Researcher: The target is an MPN domain-containing protein from Gammaproteobacteria, possibly just one domain of it. Its sequence is: MQYHDYEVFALLLLDTQHRVIAFRELFRGTLDSASVYPREVVKTALERNAAAVLLIHNHPSRNPEPSRADRELTIKLKDALNMVGTRTLDHIVVACEGCVSLAELGYL

The starting binder is a nanobody, numbered sequentially along the chain and not by an antibody scheme: QVQLVESGGGLVQPGGSLRLSCAASGFNFRLNIMNWVRQPPGKGLEWVSGILPNGRLTTYADSVEGRFTIIRDNDKKMVYLQMTSLKTEDTAVYYCARYDILSPPPDPEHEGQGTQVTVSS

Backbone model:
Amino acid sequence: MQYHDYEVFALLLLDTQHRVIAFRELFRGTLDSASVYPREVVKTALERNAAAVLLIHNHPSRNPEPSRADRELTIKLKDALNMVGTRTLDHIVVACEGCVSLAELGYL
Amino acid sequence: QVQLVESGGGLVQPGGSLRLSCAASGFNFRLNIMNWVRQPPGKGLEWVSGILPNGRLTTYADSVEGRFTIIRDNDKKMVYLQMTSLKTEDTAVYYCARYDILSPPPDPEHEGQGTQVTVSS
């Protein structure tokens, strides 16, 4: 995921004690906000009875800095997941130079 | 080569404190959820605590909540477990375990020998 030439968007699904119960890759390719559908994210969380999720996405570039589109998608997904009782704990953007937490940057 | 090296265990009286350490190498530490698991005498592995890659959220088994604190240092690639108010039921071998968020295994993986904690009068 970290070293791909294309973007991957995935969910790490967590239980009430924040233990990982599943990993689901939802998208591969050239990512934009229209490529990740809140309906599919919510469906995935409900199928596993996830209490919480981590959003994970890579940048093919070396720079893990979140774009405006990344930030807007994060809020959209957080809101959708909140409506079904699933908490969004963080969104981690991964690149070869490192990773960035949107929660640490104040975007969650 | 993935390595997780636990230390800091010992013999302590009930109500005492210990701090366990885990030195990590051979993997991208910042992309792993880190955990402590333990194996009481004659029993299977029991999950104790977890901490997210950025360190912002920690979780605990009900039996240790309020008494144990998990800490990570991403620069030094270290995980710690600060244990207080220890009980005889906390007697176990403690292992540091990792969960790679990019290639997640079914369960957190431990690699080290563990460190023995014995709580007795």

What is the site like?

Modeller: It spans several strands, neighbouring loops and a little helix, with a mix of hydrophobic, polar and charged side chains. Every structure and outcome here is a prediction, with no measured affinity behind it.

Researcher: What does Leu31→Phe do in the binder's first variable loop, CDR1?

Modeller: The predicted effect is negative. Phenylalanine is larger and aromatic, but neither the starting design nor this variant has a reliable placement on the target, so contacts cannot explain the loss.

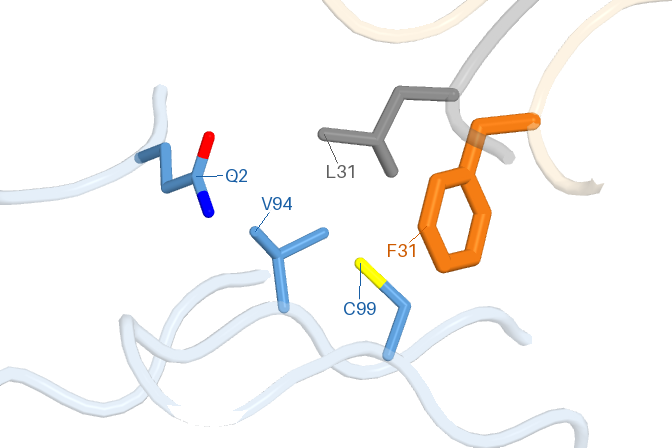
Leu31→Phe with target Gln2, Val94 and Cys99, showing the old side chain in gray, the new one in orange and target residues in blue. Here and below, any dashes link polar atoms that lie close in one sampled model; some don't hold up in repeat predictions, and the text doesn't count them.

Researcher: And the smaller Leu31→Val, together with Asn54→Asp in CDR2?

Modeller: That variant is inferior to the start by the score. It shortens a hydrophobic side chain and adds a negative charge, but its placement remains uncertain, and neither mutation can be blamed alone.

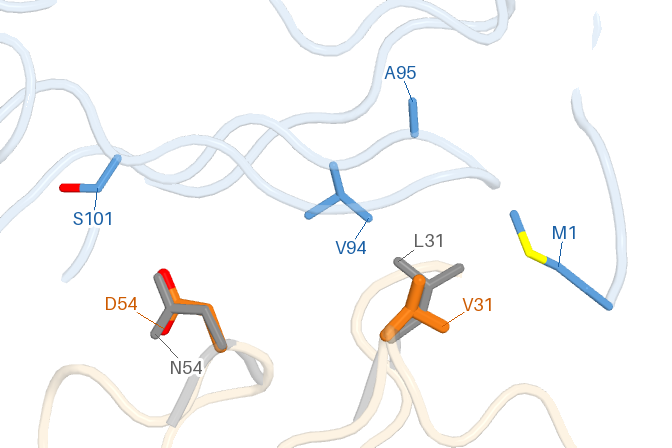
Leu31→Val and Asn54→Asp, with the old binder laid onto the new pose, beside target Met1, Val94, Ala95 and Ser101.

Researcher: What about Pro105→Arg in CDR3?

Modeller: The predicted effect is positive, making this the best design so far. The binder now has a defined placement, although Arg105 itself makes no consistent contact with the target. Removing proline's backbone constraint may let the loop take a more suitable shape.

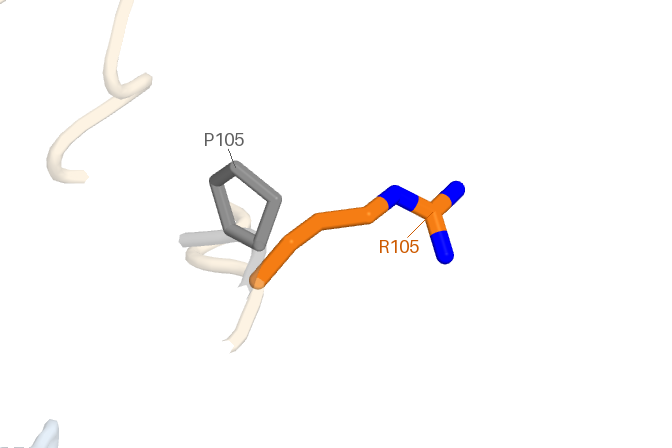
Pro105→Arg, with no target residue close enough to be drawn.

Researcher: With Arg105 kept, how does Thr59→Gln fare, just after CDR2?

Modeller: By the score it is inferior. Binder Thr59 hydrogen-bonds to the backbone of target Gln17 and rests against Gln17 and His18. With glutamine, the placement becomes uncertain. Its longer side chain may overshoot a backbone group that threonine's hydroxyl reaches neatly.

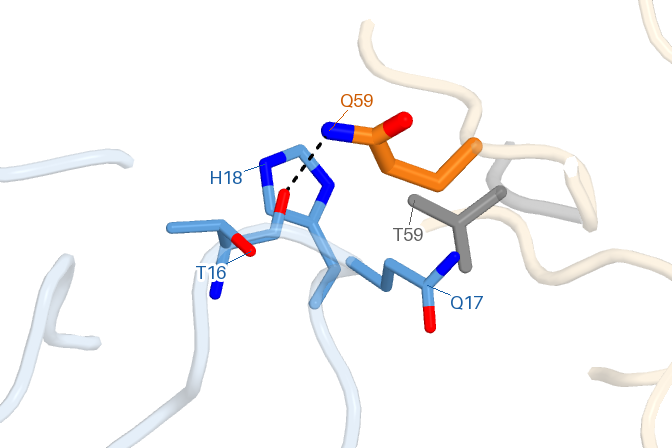
Thr59→Gln beside target Thr16, Gln17 and His18.

Researcher: What happens with Ile101→Met in CDR3?

Modeller: The predicted effect is strongly negative. Binder Ile101 sits against target Leu12, Ile56 and Ile92, a hydrophobic patch on the strands, while the methionine variant finds no dependable position. Methionine is hydrophobic too, so the patch probably favors isoleucine's compact, branched shape.

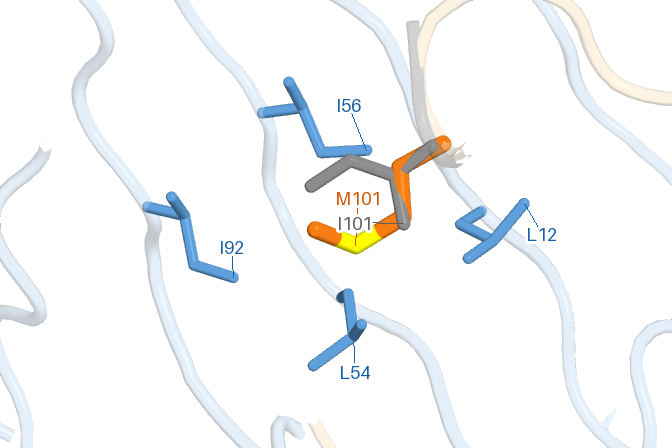
Ile101→Met, with the variant laid onto the earlier design's pose, beside target Leu12, Leu54, Ile56 and Ile92.

Researcher: And Pro104→Arg with Pro106→Ala, in the same loop?

Modeller: This pair is superior by the score, and both mutations carry forward. Binder Arg104 keeps proline's contact with target Phe23 and adds a salt bridge to Glu25, though it lies near the target's positively charged Arg28. Binder Pro106 only grazes target Val20, and alanine grazes Val20 and Ile21. The salt bridge is a plausible contributor, but no variant separates the two mutations.

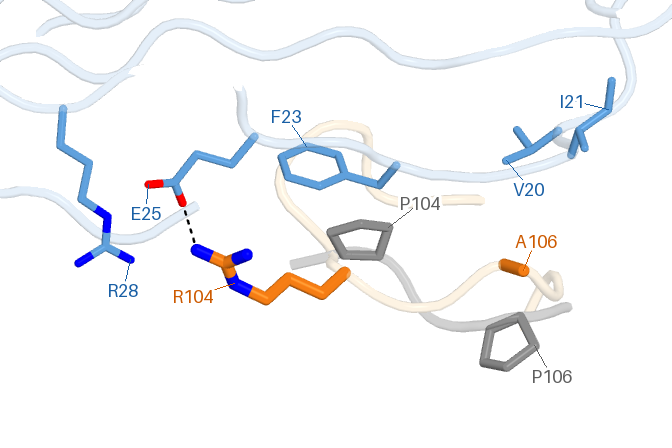
Pro104→Arg and Pro106→Ala with target Val20, Ile21, Phe23, Glu25 and Arg28.

Researcher: What does Tyr99→Asp do near the start of CDR3?

Modeller: It has a large negative predicted effect. Binder Tyr99 lies against target Leu12 and Val20, and with aspartate the binder has no trustworthy placement. A short, charged side chain is probably a poor partner for these hydrophobic residues, since burying it costs favorable interactions with water.

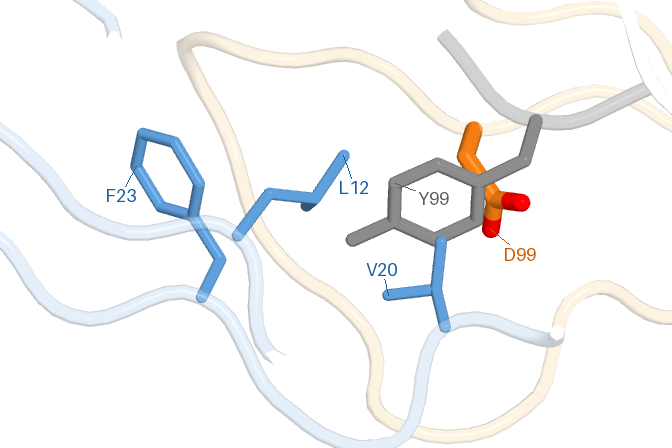
Tyr99→Asp with target Leu12, Val20 and Phe23.

Researcher: How about Leu57→Gly in CDR2?

Modeller: That variant is far superior by the score and becomes the best design so far. Binder Leu57 leans on target His18 and Leu89, whereas glycine only brushes His18. Meanwhile, binder Leu52 gains contact with His18. Removing the side chain, or allowing backbone angles that glycine adopts easily, may let the loop settle better.

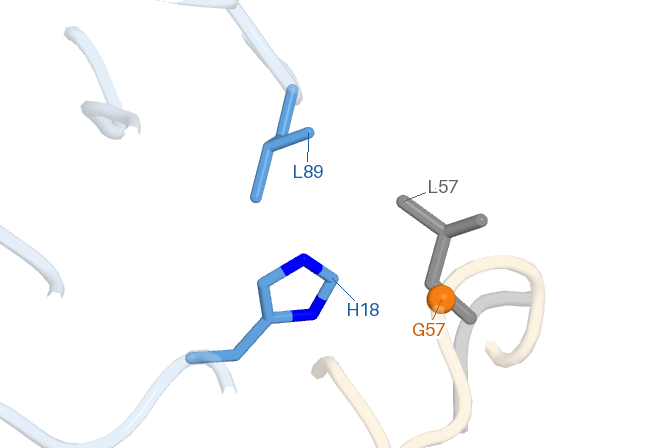
Leu57→Gly beside target His18 and Leu89.

Researcher: With Gly57 in place, what comes of Tyr99→Leu?

Modeller: The score is essentially unchanged, and Tyr99 stays. Leucine keeps the contact with target Val20 but loses Leu12. Elsewhere, binder Asn74 gains a hydrogen bond to target Glu104, and binder Leu102 meets target Ile56, which may offset the loss.

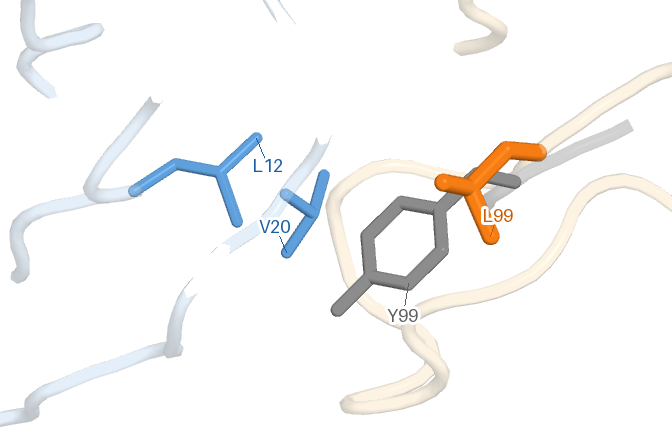
Tyr99→Leu with target Leu12 and Val20.

Researcher: What about Thr59→Phe?

Modeller: The predicted effect is strongly negative. Threonine's contacts with target Gln17 and His18 give way to an uncertain placement. A phenyl ring is bulky and cannot make the hydrogen bond to Gln17's backbone. Together with the glutamine result, this suggests a need for a small polar side chain.

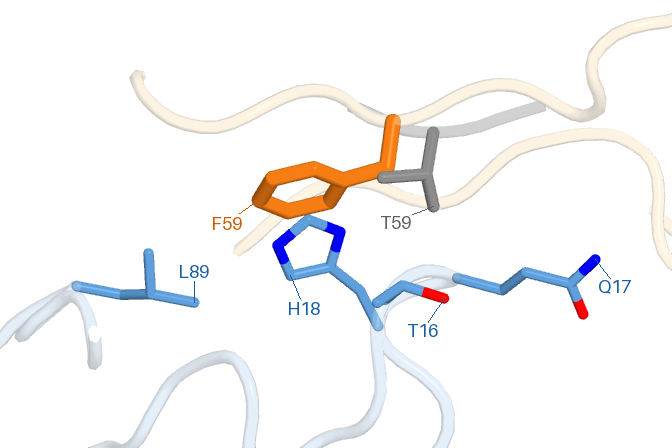
Thr59→Phe with target Thr16, Gln17, His18 and Leu89.

Researcher: And Arg56→Ala in CDR2, combined with Ile101→Leu?

Modeller: By the score, the combination is far inferior. Binder Arg56 hydrogen-bonds to the backbone of target Ala103, while alanine has no lasting contact. Binder Leu101 only skims target Leu12, Ile56 and Ile92, where isoleucine sits snugly, and lightly touches Phe23 and Leu54. Binder Leu52 gains contact with target Leu54, and Gly57's backbone hydrogen-bonds to target His18, but these evidently do not compensate.

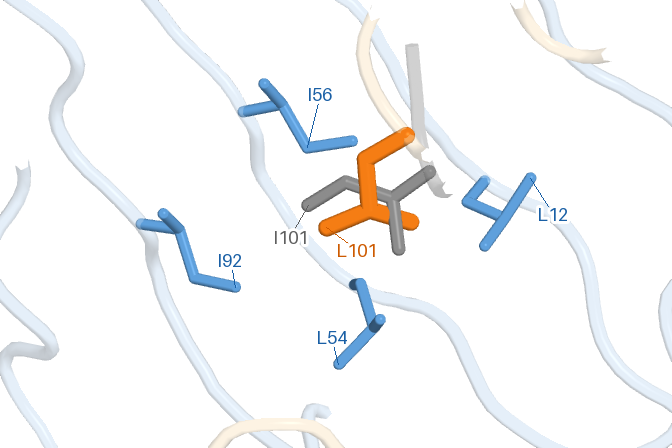
Ile101→Leu with target Leu12, Leu54, Ile56 and Ile92.

Researcher: What does Ile101→Leu do alone?

Modeller: Its predicted effect is negative. Leucine stays against target Ile92 but loses Leu12 and Ile56. As with methionine, shape seems to matter, since leucine differs from isoleucine only in where it branches. The larger loss in the paired variant suggests that removing binder Arg56 carries its own cost.

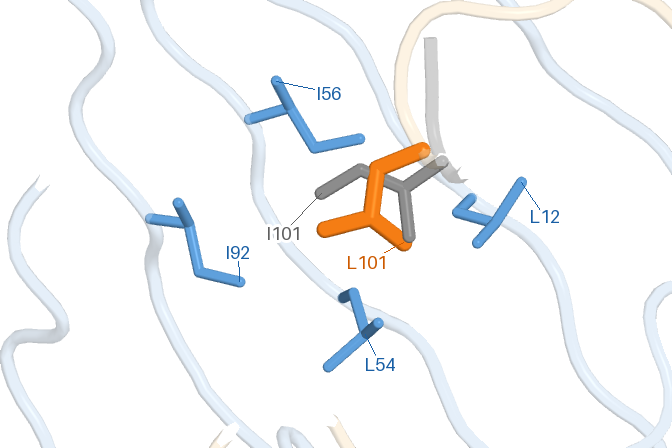
Ile101→Leu beside target Leu12, Leu54, Ile56 and Ile92.

Researcher: How does Arg30→Leu in CDR1 fare alongside Tyr99→Ser?

Modeller: The pair is far inferior by the score. Binder Arg30 only brushes target Cys99 and Glu104, and leucine makes firmer contact with Cys99. Binder Ser99, however, loses target Leu12 and scarcely reaches Val20. Binder Leu102 and Ala106 gain contact with target Ile56 and Val20, respectively. Losing tyrosine's hydrophobic bulk could explain the result, as with aspartate, but neither mutation is tested alone.

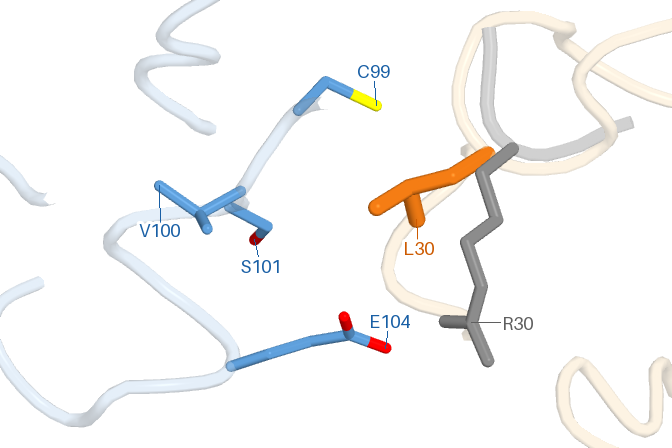
Arg30→Leu with target Cys99, Val100, Ser101 and Glu104.

Researcher: And Tyr99→Met?

Modeller: Here the predicted effect is negative. Methionine retains target Val20 and loses Leu12, while binder Leu102 picks up target Ile56. The Leu99 variant shows those same changes without a penalty, so they alone do not explain this result.

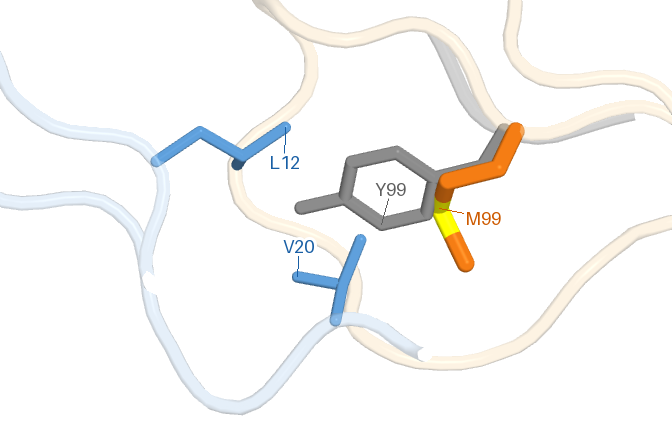
Tyr99→Met with target Leu12 and Val20.

Researcher: What about Tyr99→Phe?

Modeller: It is inferior by the score. The ring still lies against target Leu12 and Val20, and binder Gly57 gains a backbone hydrogen bond to target His18. Only tyrosine's hydroxyl is removed, and it has no evident partner on the target, so the contacts leave the loss unexplained.

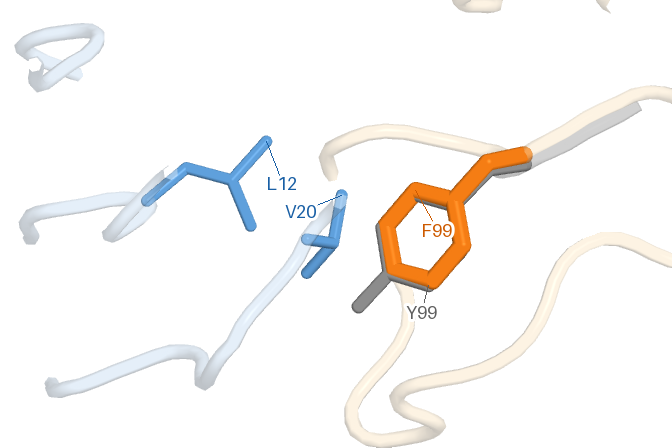
Tyr99→Phe with target Leu12 and Val20.

Researcher: What happens with Leu31→Tyr and Asn54→Met together?

Modeller: The predicted effect is large and negative. Binder Tyr31 keeps leucine's contact with target Cys99, adds a hydrogen bond to its backbone and reaches Ile92. Binder Met54 stays against target Glu104 and adds Ser101, but loses asparagine's hydrogen bond to Asp90. That lost bond or the added bulk may outweigh the new contacts, though the mutations' effects cannot be separated.

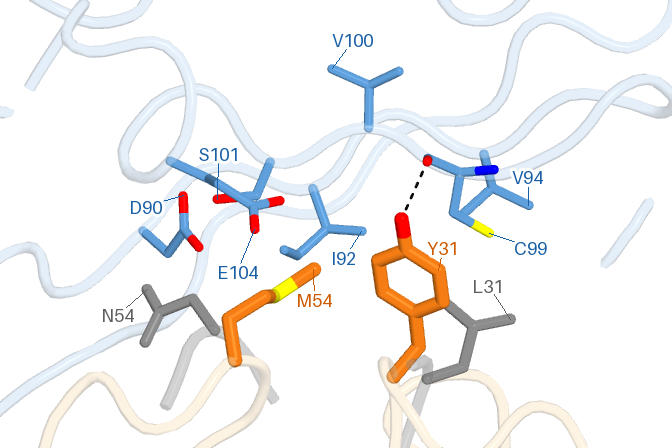
Leu31→Tyr and Asn54→Met with target Asp90, Ile92, Cys99, Ser101 and Glu104 among the residues drawn.

Researcher: Which design is best overall?

Modeller: The one carrying Leu57→Gly, Pro104→Arg, Pro105→Arg and Pro106→Ala. It is far superior to the start by the score, and its interface is predicted with confidence. Its sequence is: QVQLVESGGGLVQPGGSLRLSCAASGFNFRLNIMNWVRQPPGKGLEWVSGILPNGRGTTYADSVEGRFTIIRDNDKKMVYLQMTSLKTEDTAVYYCARYDILSRRADPEHEGQGTQVTVSS

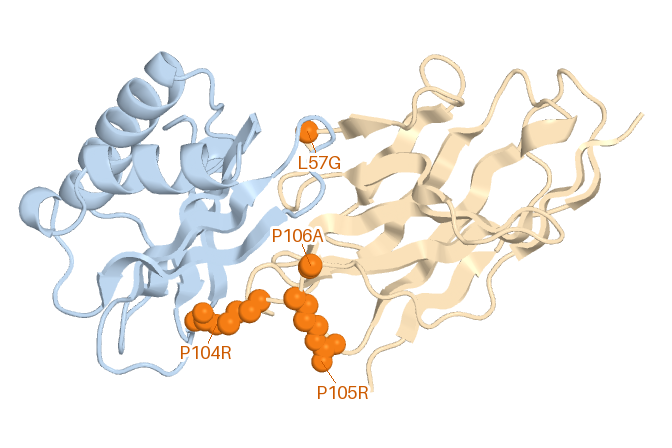
The whole final complex, with the target pale blue, the binder pale orange and side chains that differ from the start as orange spheres.

Researcher: So what does this target want from a binder?

Modeller: The predictions favor well-fitted hydrophobic cover for the strands. Binder Ile101 suits target Leu12, Ile56 and Ile92 better than leucine or methionine does. Binder Tyr99 covers target Leu12 and Val20, and among the replacements tried only leucine matches it by the score. Binder Leu31, Leu52 and Pro53 extend the contact to target Cys99, Leu89 and Ile92, respectively.

Around that patch, they favor hydrogen-bonding side chains: a small Thr59 for the backbone of target Gln17, Arg56 for the backbone of target Ala103 and, less certainly, Asn54 for target Asp90. They also favor glycine at binder position 57 and the CDR3 with fewer prolines, where Arg104 reaches target Phe23 and Glu25.

They argue against bulk at binder positions 57 and 59, and against aspartate, and perhaps other short polar residues, at 99. Extra contacts alone do not ensure better predicted binding.